# Editing a nanobody against a bacterial rhodanese-like protein

How can a binder cover exposed hydrocarbon while satisfying the polar groups around it? This site on a bacterial rhodanese-like domain-containing protein poses that problem: isoleucine, leucine and proline lie among charged side chains and accessible backbone.

Target sequence: MVVTSISRDEINSKLNKGEKIILVEALPKKYYDDMHLPGAINIPHDEVDRLAPQLLPDRSAEIIVYCASLPCPNSEIAAKRLMTLGYSNVKEYREGKQDWHEAGLPVVEQPR

Starting nanobody: EVQLVESGGGLVQAGGSLRLSCVASGIGANTYYMAWYRQPPGNERDWVATIIFDGTGYADSVKGRFTVSRDNAKNTLYLQMNSLEPEDTATYYCWDIARQIWGQGTLVTVSS

Modelled complex:
Amino acid sequence: MVVTSISRDEINSKLNKGEKIILVEALPKKYYDDMHLPGAINIPHDEVDRLAPQLLPDRSAEIIVYCASLPCPNSEIAAKRLMTLGYSNVKEYREGKQDWHEAGLPVVEQPR
Amino acid sequence: EVQLVESGGGLVQAGGSLRLSCVASGIGANTYYMAWYRQPPGNERDWVATIIFDGTGYADSVKGRFTVSRDNAKNTLYLQMNSLEPEDTATYYCWDIARQIWGQGTLVTVSS
């Protein structure tokens, strides 16, 4: 099972064009609260089976799963679970939110 | 900051209808990623319905009786509840999925 990749620049282009994409952060809630992409929802990789039926009602929606960075396995795990559950348009942003943030794109952060 | 305020709860006889509202206010408020939950007396909060963009989903116990919708111009989320049963008695909460913000709730009591 191969998960299609999507780049930072393509995601940013889709957002600027107003395309209806769903960004999913596959990290635990504590890391999502610390920093995440604007508009992203949190579905930790080990909670996909429980949360996806409730939070992702459209099985055909364009879903982009990400985690922290390239070494982080969570986004591939979550994306494969979504595909197994019947989501037909799942992509992985492999470079993750570190890449997004280092490129100077806006993030949602909790104050320290 | 964004705040959510539910309204429209009350006492209704079994078989009746109510429409709940949830108004999102504050800088950057929107209703693109929203859900309804309910907490029956003495129980935990249960998922009721989700609306993300044009996609909607419902808990099995409310399918065909409840409809979630939104009016983006008013930043308002709605829950139309028809054919109410005593088991629908609960405090109903709206939840902003992406911001992880709860409203304060509105009580619905269904009498037999």
């Amino acid at each position: 099972m191969v998960v299609t990749s999507i780049s930072r620049d393509e995601i940013n282009s889709k957002l600027n064009k107003g395309e209806k994409i769903i960004l999913v952060e596959a990290l635990p809630k504590k890391y999502y609260d610390d920093m995440h992409l604007p508009g992203a929802i949190n579905i930790p990789h080990d909670e996909v089976d429980r949360l996806a039926p409730q939070l992702l009602p459209d099985r055909s929606a364009e879903i982009i799963v990400y985690c922290a960075s390239l070494p982080c396995p969570n986004s591939e795990i979550a994306a494969k679970r979504l595909m197994t559950l019947g989501y037909s348009n799942v992509k992985e942003y492999r470079e993750g939110k570190q890449d997004w943030h280092e490129a100077g794109l806006p993030v949602v952060e909790q104050p320290r | 900051e964004v705040q959510l305020v539910e309204s429209g709860g009350g006492l209704v006889q079994a078989g009746g209808s109510l429409r709940l509202s949830c108004v999102a206010s504050g800088i950057g408020a929107n209703t693109y990623y929203m859900a309804w939950y309910r907490q029956p007396p003495g129980n935990e909060r249960d998922w009721v319905a989700t609306i993300i963009f044009d996609g909607t989903g419902y808990a099995d116990s409310v399918k065909g009786r409840f409809t979630v919708s939104r009016d983006n111009a008013k930043n308002t989320l709605y829950l139309q509840m028809n054919s109410l049963e005593p088991e629908d008695t609960a405090t109903y909460y709206c939840w902003d999925i992406a911001r992880q913000i709860w409203g304060q709730g509105t009580l619905v009591t269904v009498s037999s």

Nothing was measured here; both structures and outcomes came from computational prediction. Numbering runs sequentially along each chain, without an antibody numbering scheme.

At the start, the binder's CDR1 loop touched target I41, CDR2 stretched from target K20 and I22 to Q54, L55 and P57, and CDR3 reached target K29, Y32, G39, I41 and L55. Each trial edited the best design so far.

## Trial 1: Y to E at position 33, G to V at position 55

This variant's predicted affinity fell sharply. Binder Y33 in CDR1 had rested against target I41, while G55 in CDR2 grazed target P57 and D58. The variant could not be placed reliably. A carboxylate beside isoleucine may have been costly, but the edits were not separated.

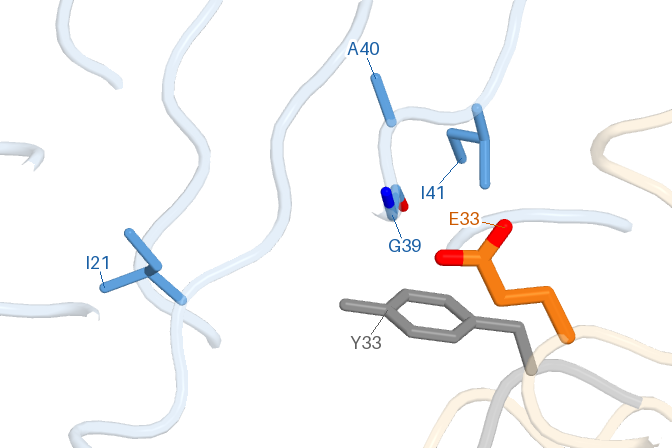
Y to E at position 33 near target I21, G39 and I41, with the old side chain gray, the new orange and target residues blue. In every panel, a dashed line is a polar contact in that particular model; a bond that most other predictions lack is treated as absent in the text.

## Trial 2: I to Y at position 52

The Y52 variant was predicted to bind much more weakly than the starting design. Binder I52 in CDR2 had packed against target I22. No dependable pose emerged with tyrosine, perhaps because its ring needed too much room.

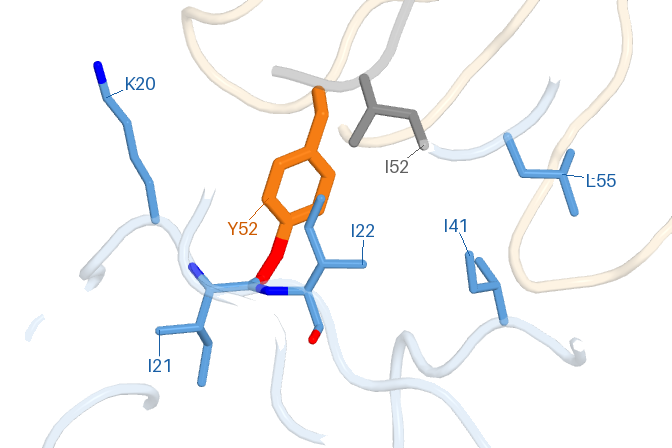
I to Y at position 52 near target I22, I41 and L55.

## Trial 3: F to I at position 53, G to V at position 57, A to M at position 98

Computed affinity dropped steeply following these edits. In CDR2, F53 had covered target K20 and I22, and G57 had brushed target P57. In CDR3, A98 had touched target G39 and hydrogen-bonded through its backbone to target Y32. The new arrangement was uncertain, leaving the cause unresolved.

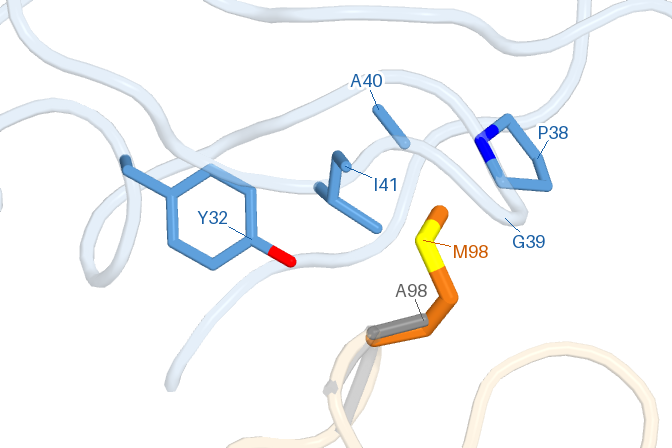
A to M at position 98, overlaid on the earlier pose near target Y32 and G39.

## Trial 4: I to H at position 97, A to W at position 98, Q to S at position 100

With these CDR3 edits, modelled binding came out far weaker. Binder I97 had contacted target I41 and L55, while A98 and Q100 hydrogen-bonded to target Y32 and K29, respectively. No trustworthy pose remained. Added polarity, extra bulk or shortened reach could each have contributed.

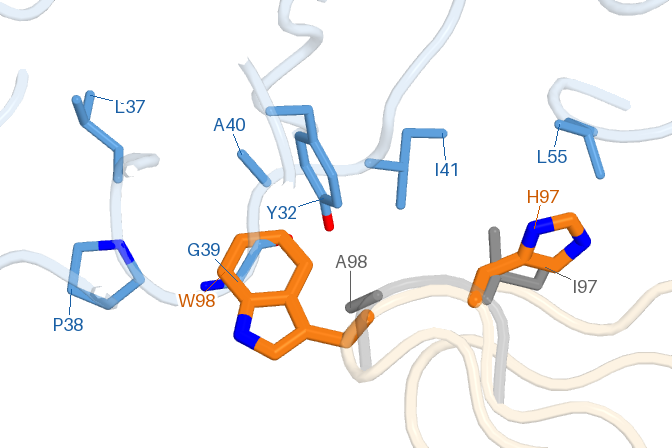
I to H at position 97 and A to W at position 98, overlaid on the earlier pose near target Y32, I41 and L55.

## Trial 5: A to S at position 29, I to V at position 52, G to A at position 55

This variant's predicted affinity increased, and all three edits were carried forward. Binder V52 kept target I22 and added P57, while A55 settled against target P57 and D58. Binder Y33 gained a hydrogen bond to the target's I21 backbone, although A98 lost contact with target G39. Position 29 in CDR1 had no lasting contact before or after. Small nonpolar groups may have seated CDR2 better, but no edit was isolated.

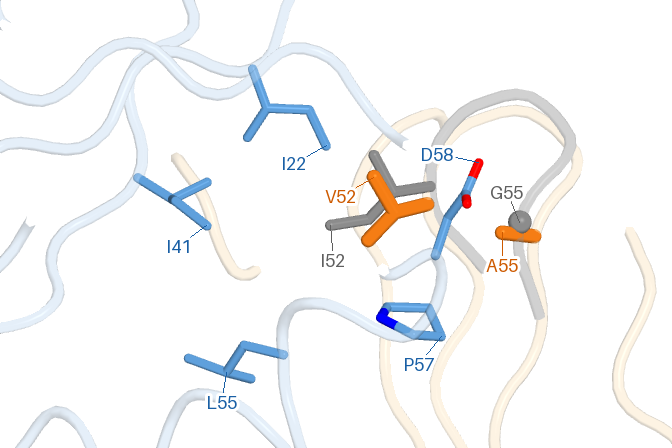
I to V at position 52 and G to A at position 55 near target I22, P57 and D58.

## Trial 6: Y to W at position 33

Against the best design so far, the W33 variant was predicted to bind far more weakly. Tyrosine had hydrogen-bonded to the target's I21 backbone and leaned on I22 and I41. Tryptophan gave no reliable pose, suggesting that its larger ring fitted poorly.

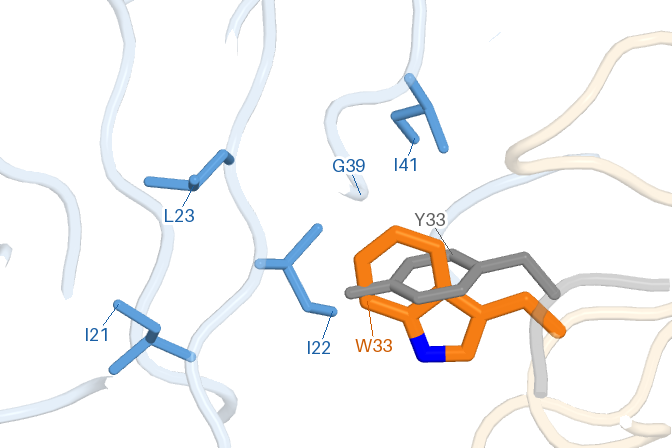
Y to W at position 33 near target I21, I22 and I41.

## Trial 7: D to Y at position 54

Computed affinity decreased following this CDR2 edit. Binder D54 had formed a salt bridge with target K20, whereas tyrosine found no steady partner. Losing the charge pair apparently outweighed new packing between binder T50 and target Q54.

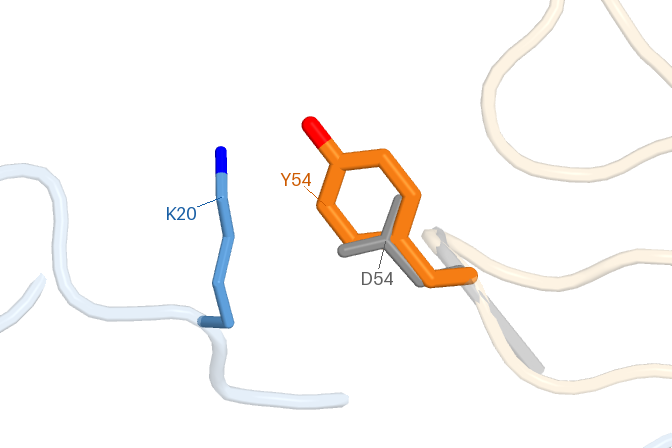
D to Y at position 54 with target K20.

## Trial 8: F to W at position 53

With W53, predicted binding came out stronger, and the edit was kept. Phenylalanine had by then contacted only target K20. Tryptophan also reached target I22 and hydrogen-bonded to the I21 backbone. Its broader ring and NH donor plausibly suited this partly polar surface.

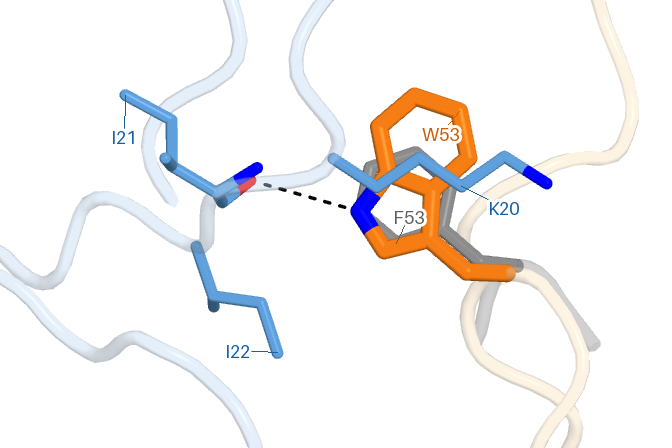
F to W at position 53 near target K20, I21 and I22.

## Trial 9: T to S at position 50, A to T at position 55, G to F at position 57

This CDR2 variant's modelled affinity decreased greatly. Binder T50 had hydrogen-bonded to the target's Q54 backbone and touched L55 and P57; binder A55 and G57 also bordered that proline. Lost packing or crowding was possible, but the variant's placement was too uncertain to tell.

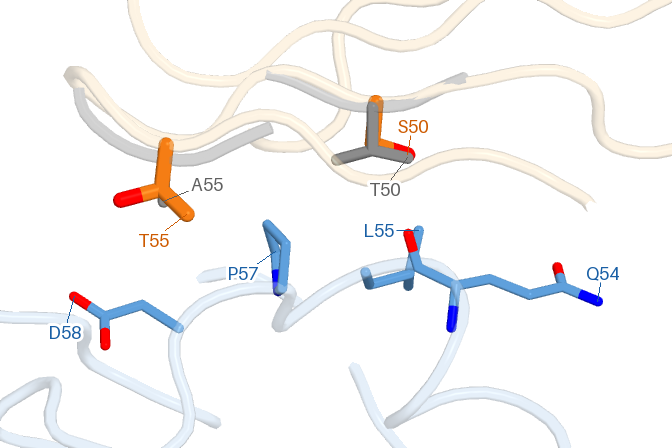
T to S at position 50 and A to T at position 55, overlaid on the earlier pose near target Q54, L55, P57 and D58.

## Trial 10: D to R at position 54

The R54 variant was expected to bind much more weakly than the best design so far. The salt bridge to target K20 gave way to two neighboring positive charges, and binder W53 lost its bond to target I21. Repulsion probably explained why arginine fared worse than tyrosine had.

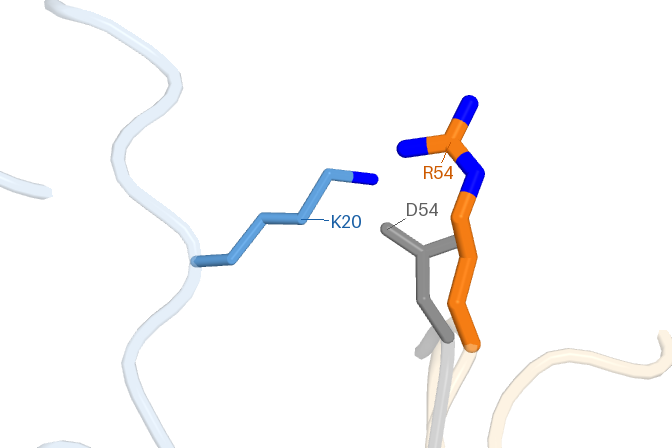
D to R at position 54 with target K20.

## Trial 11: V to M at position 52

Predicted affinity fell substantially following this edit. Methionine kept valine's contacts with target I22 and P57, but neighboring binder W53 lost both its bond to target I21 and its packing against I22. The longer side chain may have displaced its neighbor.

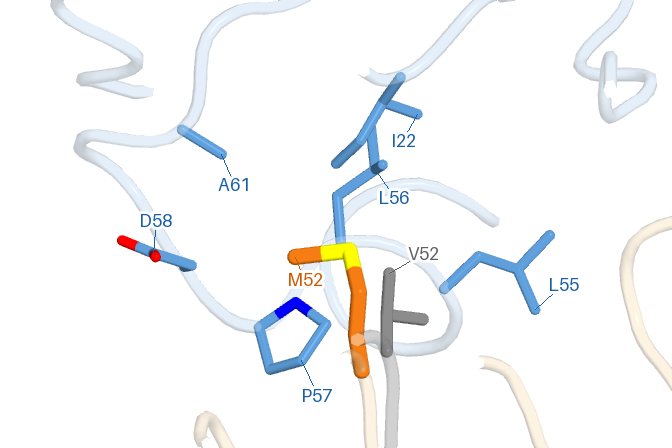
V to M at position 52 near target I22, L55 and P57.

## Trial 12: V to I at position 52, W to F at position 53, A to S at position 55

With these edits, computed binding came out far weaker. Binder positions 52 and 55 both lost target P57, and position 53 lost target I21 and I22. A new hydrogen bond from binder S55 to target D58 apparently could not offset the combined losses.

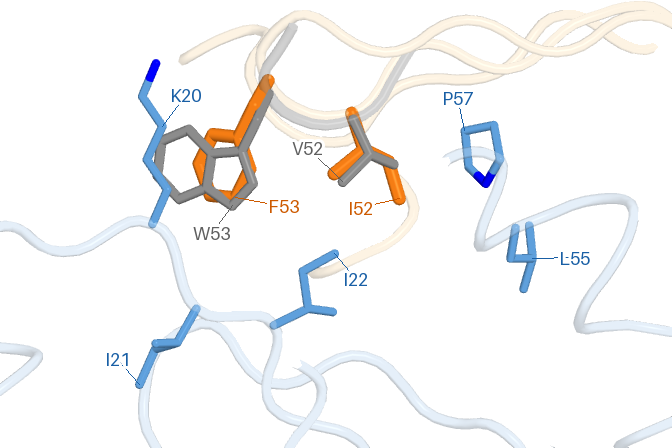
V to I at position 52 and W to F at position 53 near target K20, I22 and P57.

## Trial 13: W to Y at position 95, A to I at position 98

This CDR3 variant's predicted affinity increased, and both edits were retained. Binder I98 kept the backbone bond to target Y32 and restored packing against G39, where the lack of a side chain may leave room for a larger partner. Binder position 95 gave up a faint contact with target L55, and W53 lost target I22. Either edit could have supplied the gain.

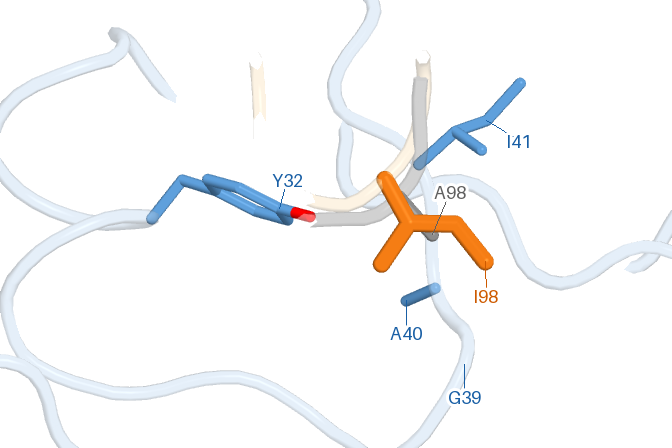
A to I at position 98 near target Y32 and G39.

## Trial 14: D to H at position 54

Compared with the best design so far, the H54 variant was predicted to bind more weakly. A hydrogen bond replaced the salt bridge to target K20. Histidine, usually neutral, probably could not match aspartate's attraction to lysine.

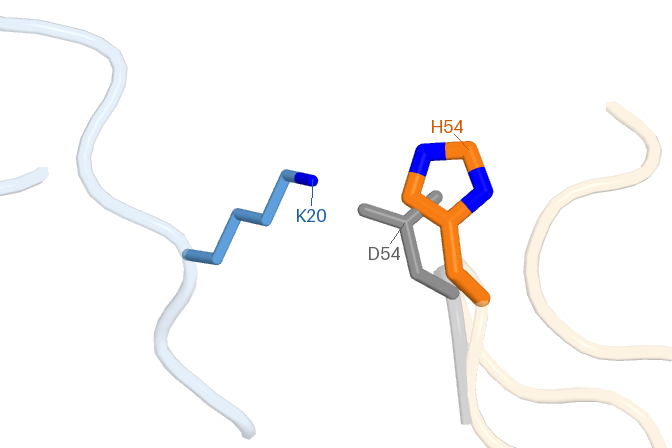
D to H at position 54 with target K20.

## Trial 15: Y to M at position 33, D to A at position 54, T to Y at position 56

Modelled affinity declined following these edits. Binder M33 only skimmed target G39 and I41, losing tyrosine's bond to I21, and A54 lost the salt bridge to target K20. In CDR2, Y56 scarcely reached target P57, like the threonine before it. Either loss could have mattered.

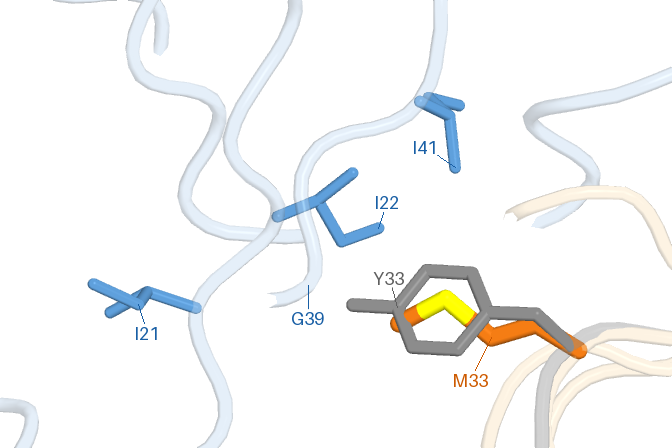
Y to M at position 33 near target I21, I22, G39 and I41.

## Trial 16: Y to K at position 33, W to Y at position 53, I to A at position 98

With these edits, predicted binding came out about equal to the best design so far, and they were not kept. Binder K33 traded tyrosine's contacts for a hydrogen bond to the target's G39 backbone. Binder Y53 still met target K20, and A98 held target Y32 and G39. Tyrosine at position 33 was therefore replaceable in this combination, perhaps because lysine found another backbone partner.

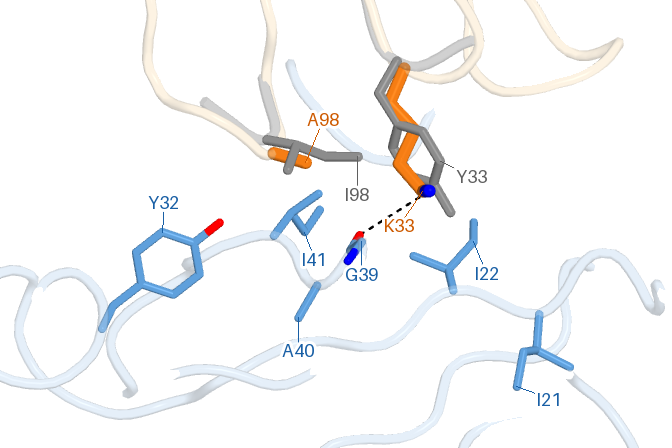
Y to K at position 33 and I to A at position 98 near target I21, Y32 and G39.

## Trial 17: Y to S at position 33, G to R at position 57, Q to M at position 100

This variant's computed affinity dropped sharply. Binder S33 had no steady contact, and M100 lay against target K29 and Y32 without glutamine's hydrogen bond. Binder R57 hydrogen-bonded to target Y87 and the backbones of P53, L56 and P57, but approached positively charged target R59. Lost contacts and repulsion may have outweighed the new bonds.

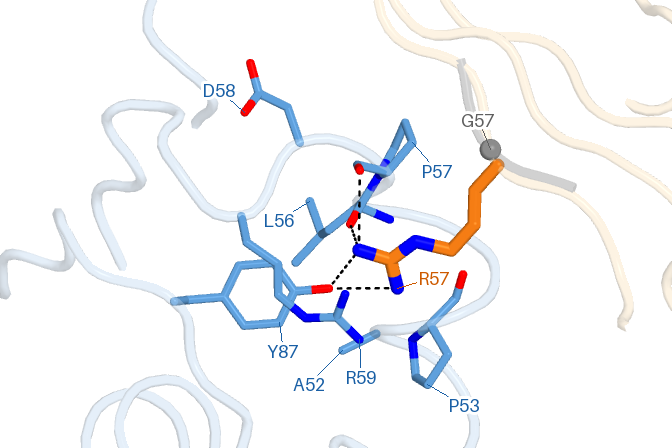
G to R at position 57 near target P53, P57, R59 and Y87.

## What this target wants from a binder

The best design came from trial 13 and was predicted to bind far better than the start. It carried the new residues S29, V52, W53, A55, Y95 and I98.

Final nanobody: EVQLVESGGGLVQAGGSLRLSCVASGIGSNTYYMAWYRQPPGNERDWVATIVWDATGYADSVKGRFTVSRDNAKNTLYLQMNSLEPEDTATYYCYDIIRQIWGQGTLVTVSS

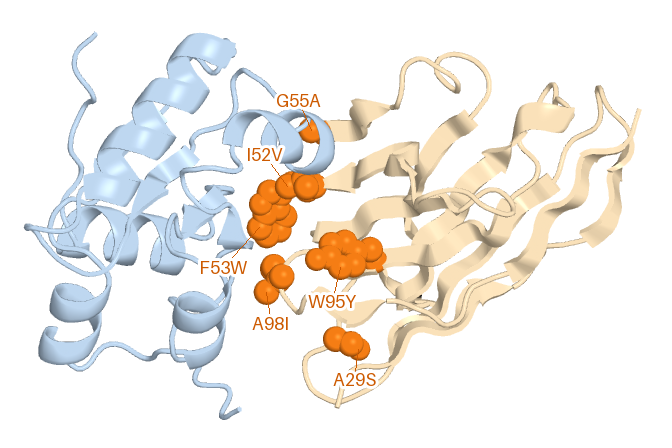
The final complex, with the target pale blue, the binder pale orange and side chains differing from the start as orange spheres.

The predictions favored compact nonpolar residues at binder positions 52 and 55 beside target P57, with tryptophan at 53 and a negative charge at 54 facing target K20. At binder position 33, they favored a side chain able to bond to target backbone, with tyrosine also covering target I22 and I41.

The preferred model placed hydrophobic binder I97 against target I41 and L55, and I98 against target G39. Binder Q100 hydrogen-bonded to target K29, while T50 and framework residues Y37 and W47 bonded to target Q54. None of these positions was tested alone.

The predictions argued against long or bulky residues at binder position 52, tryptophan at 33, and removing or reversing the charge at 54.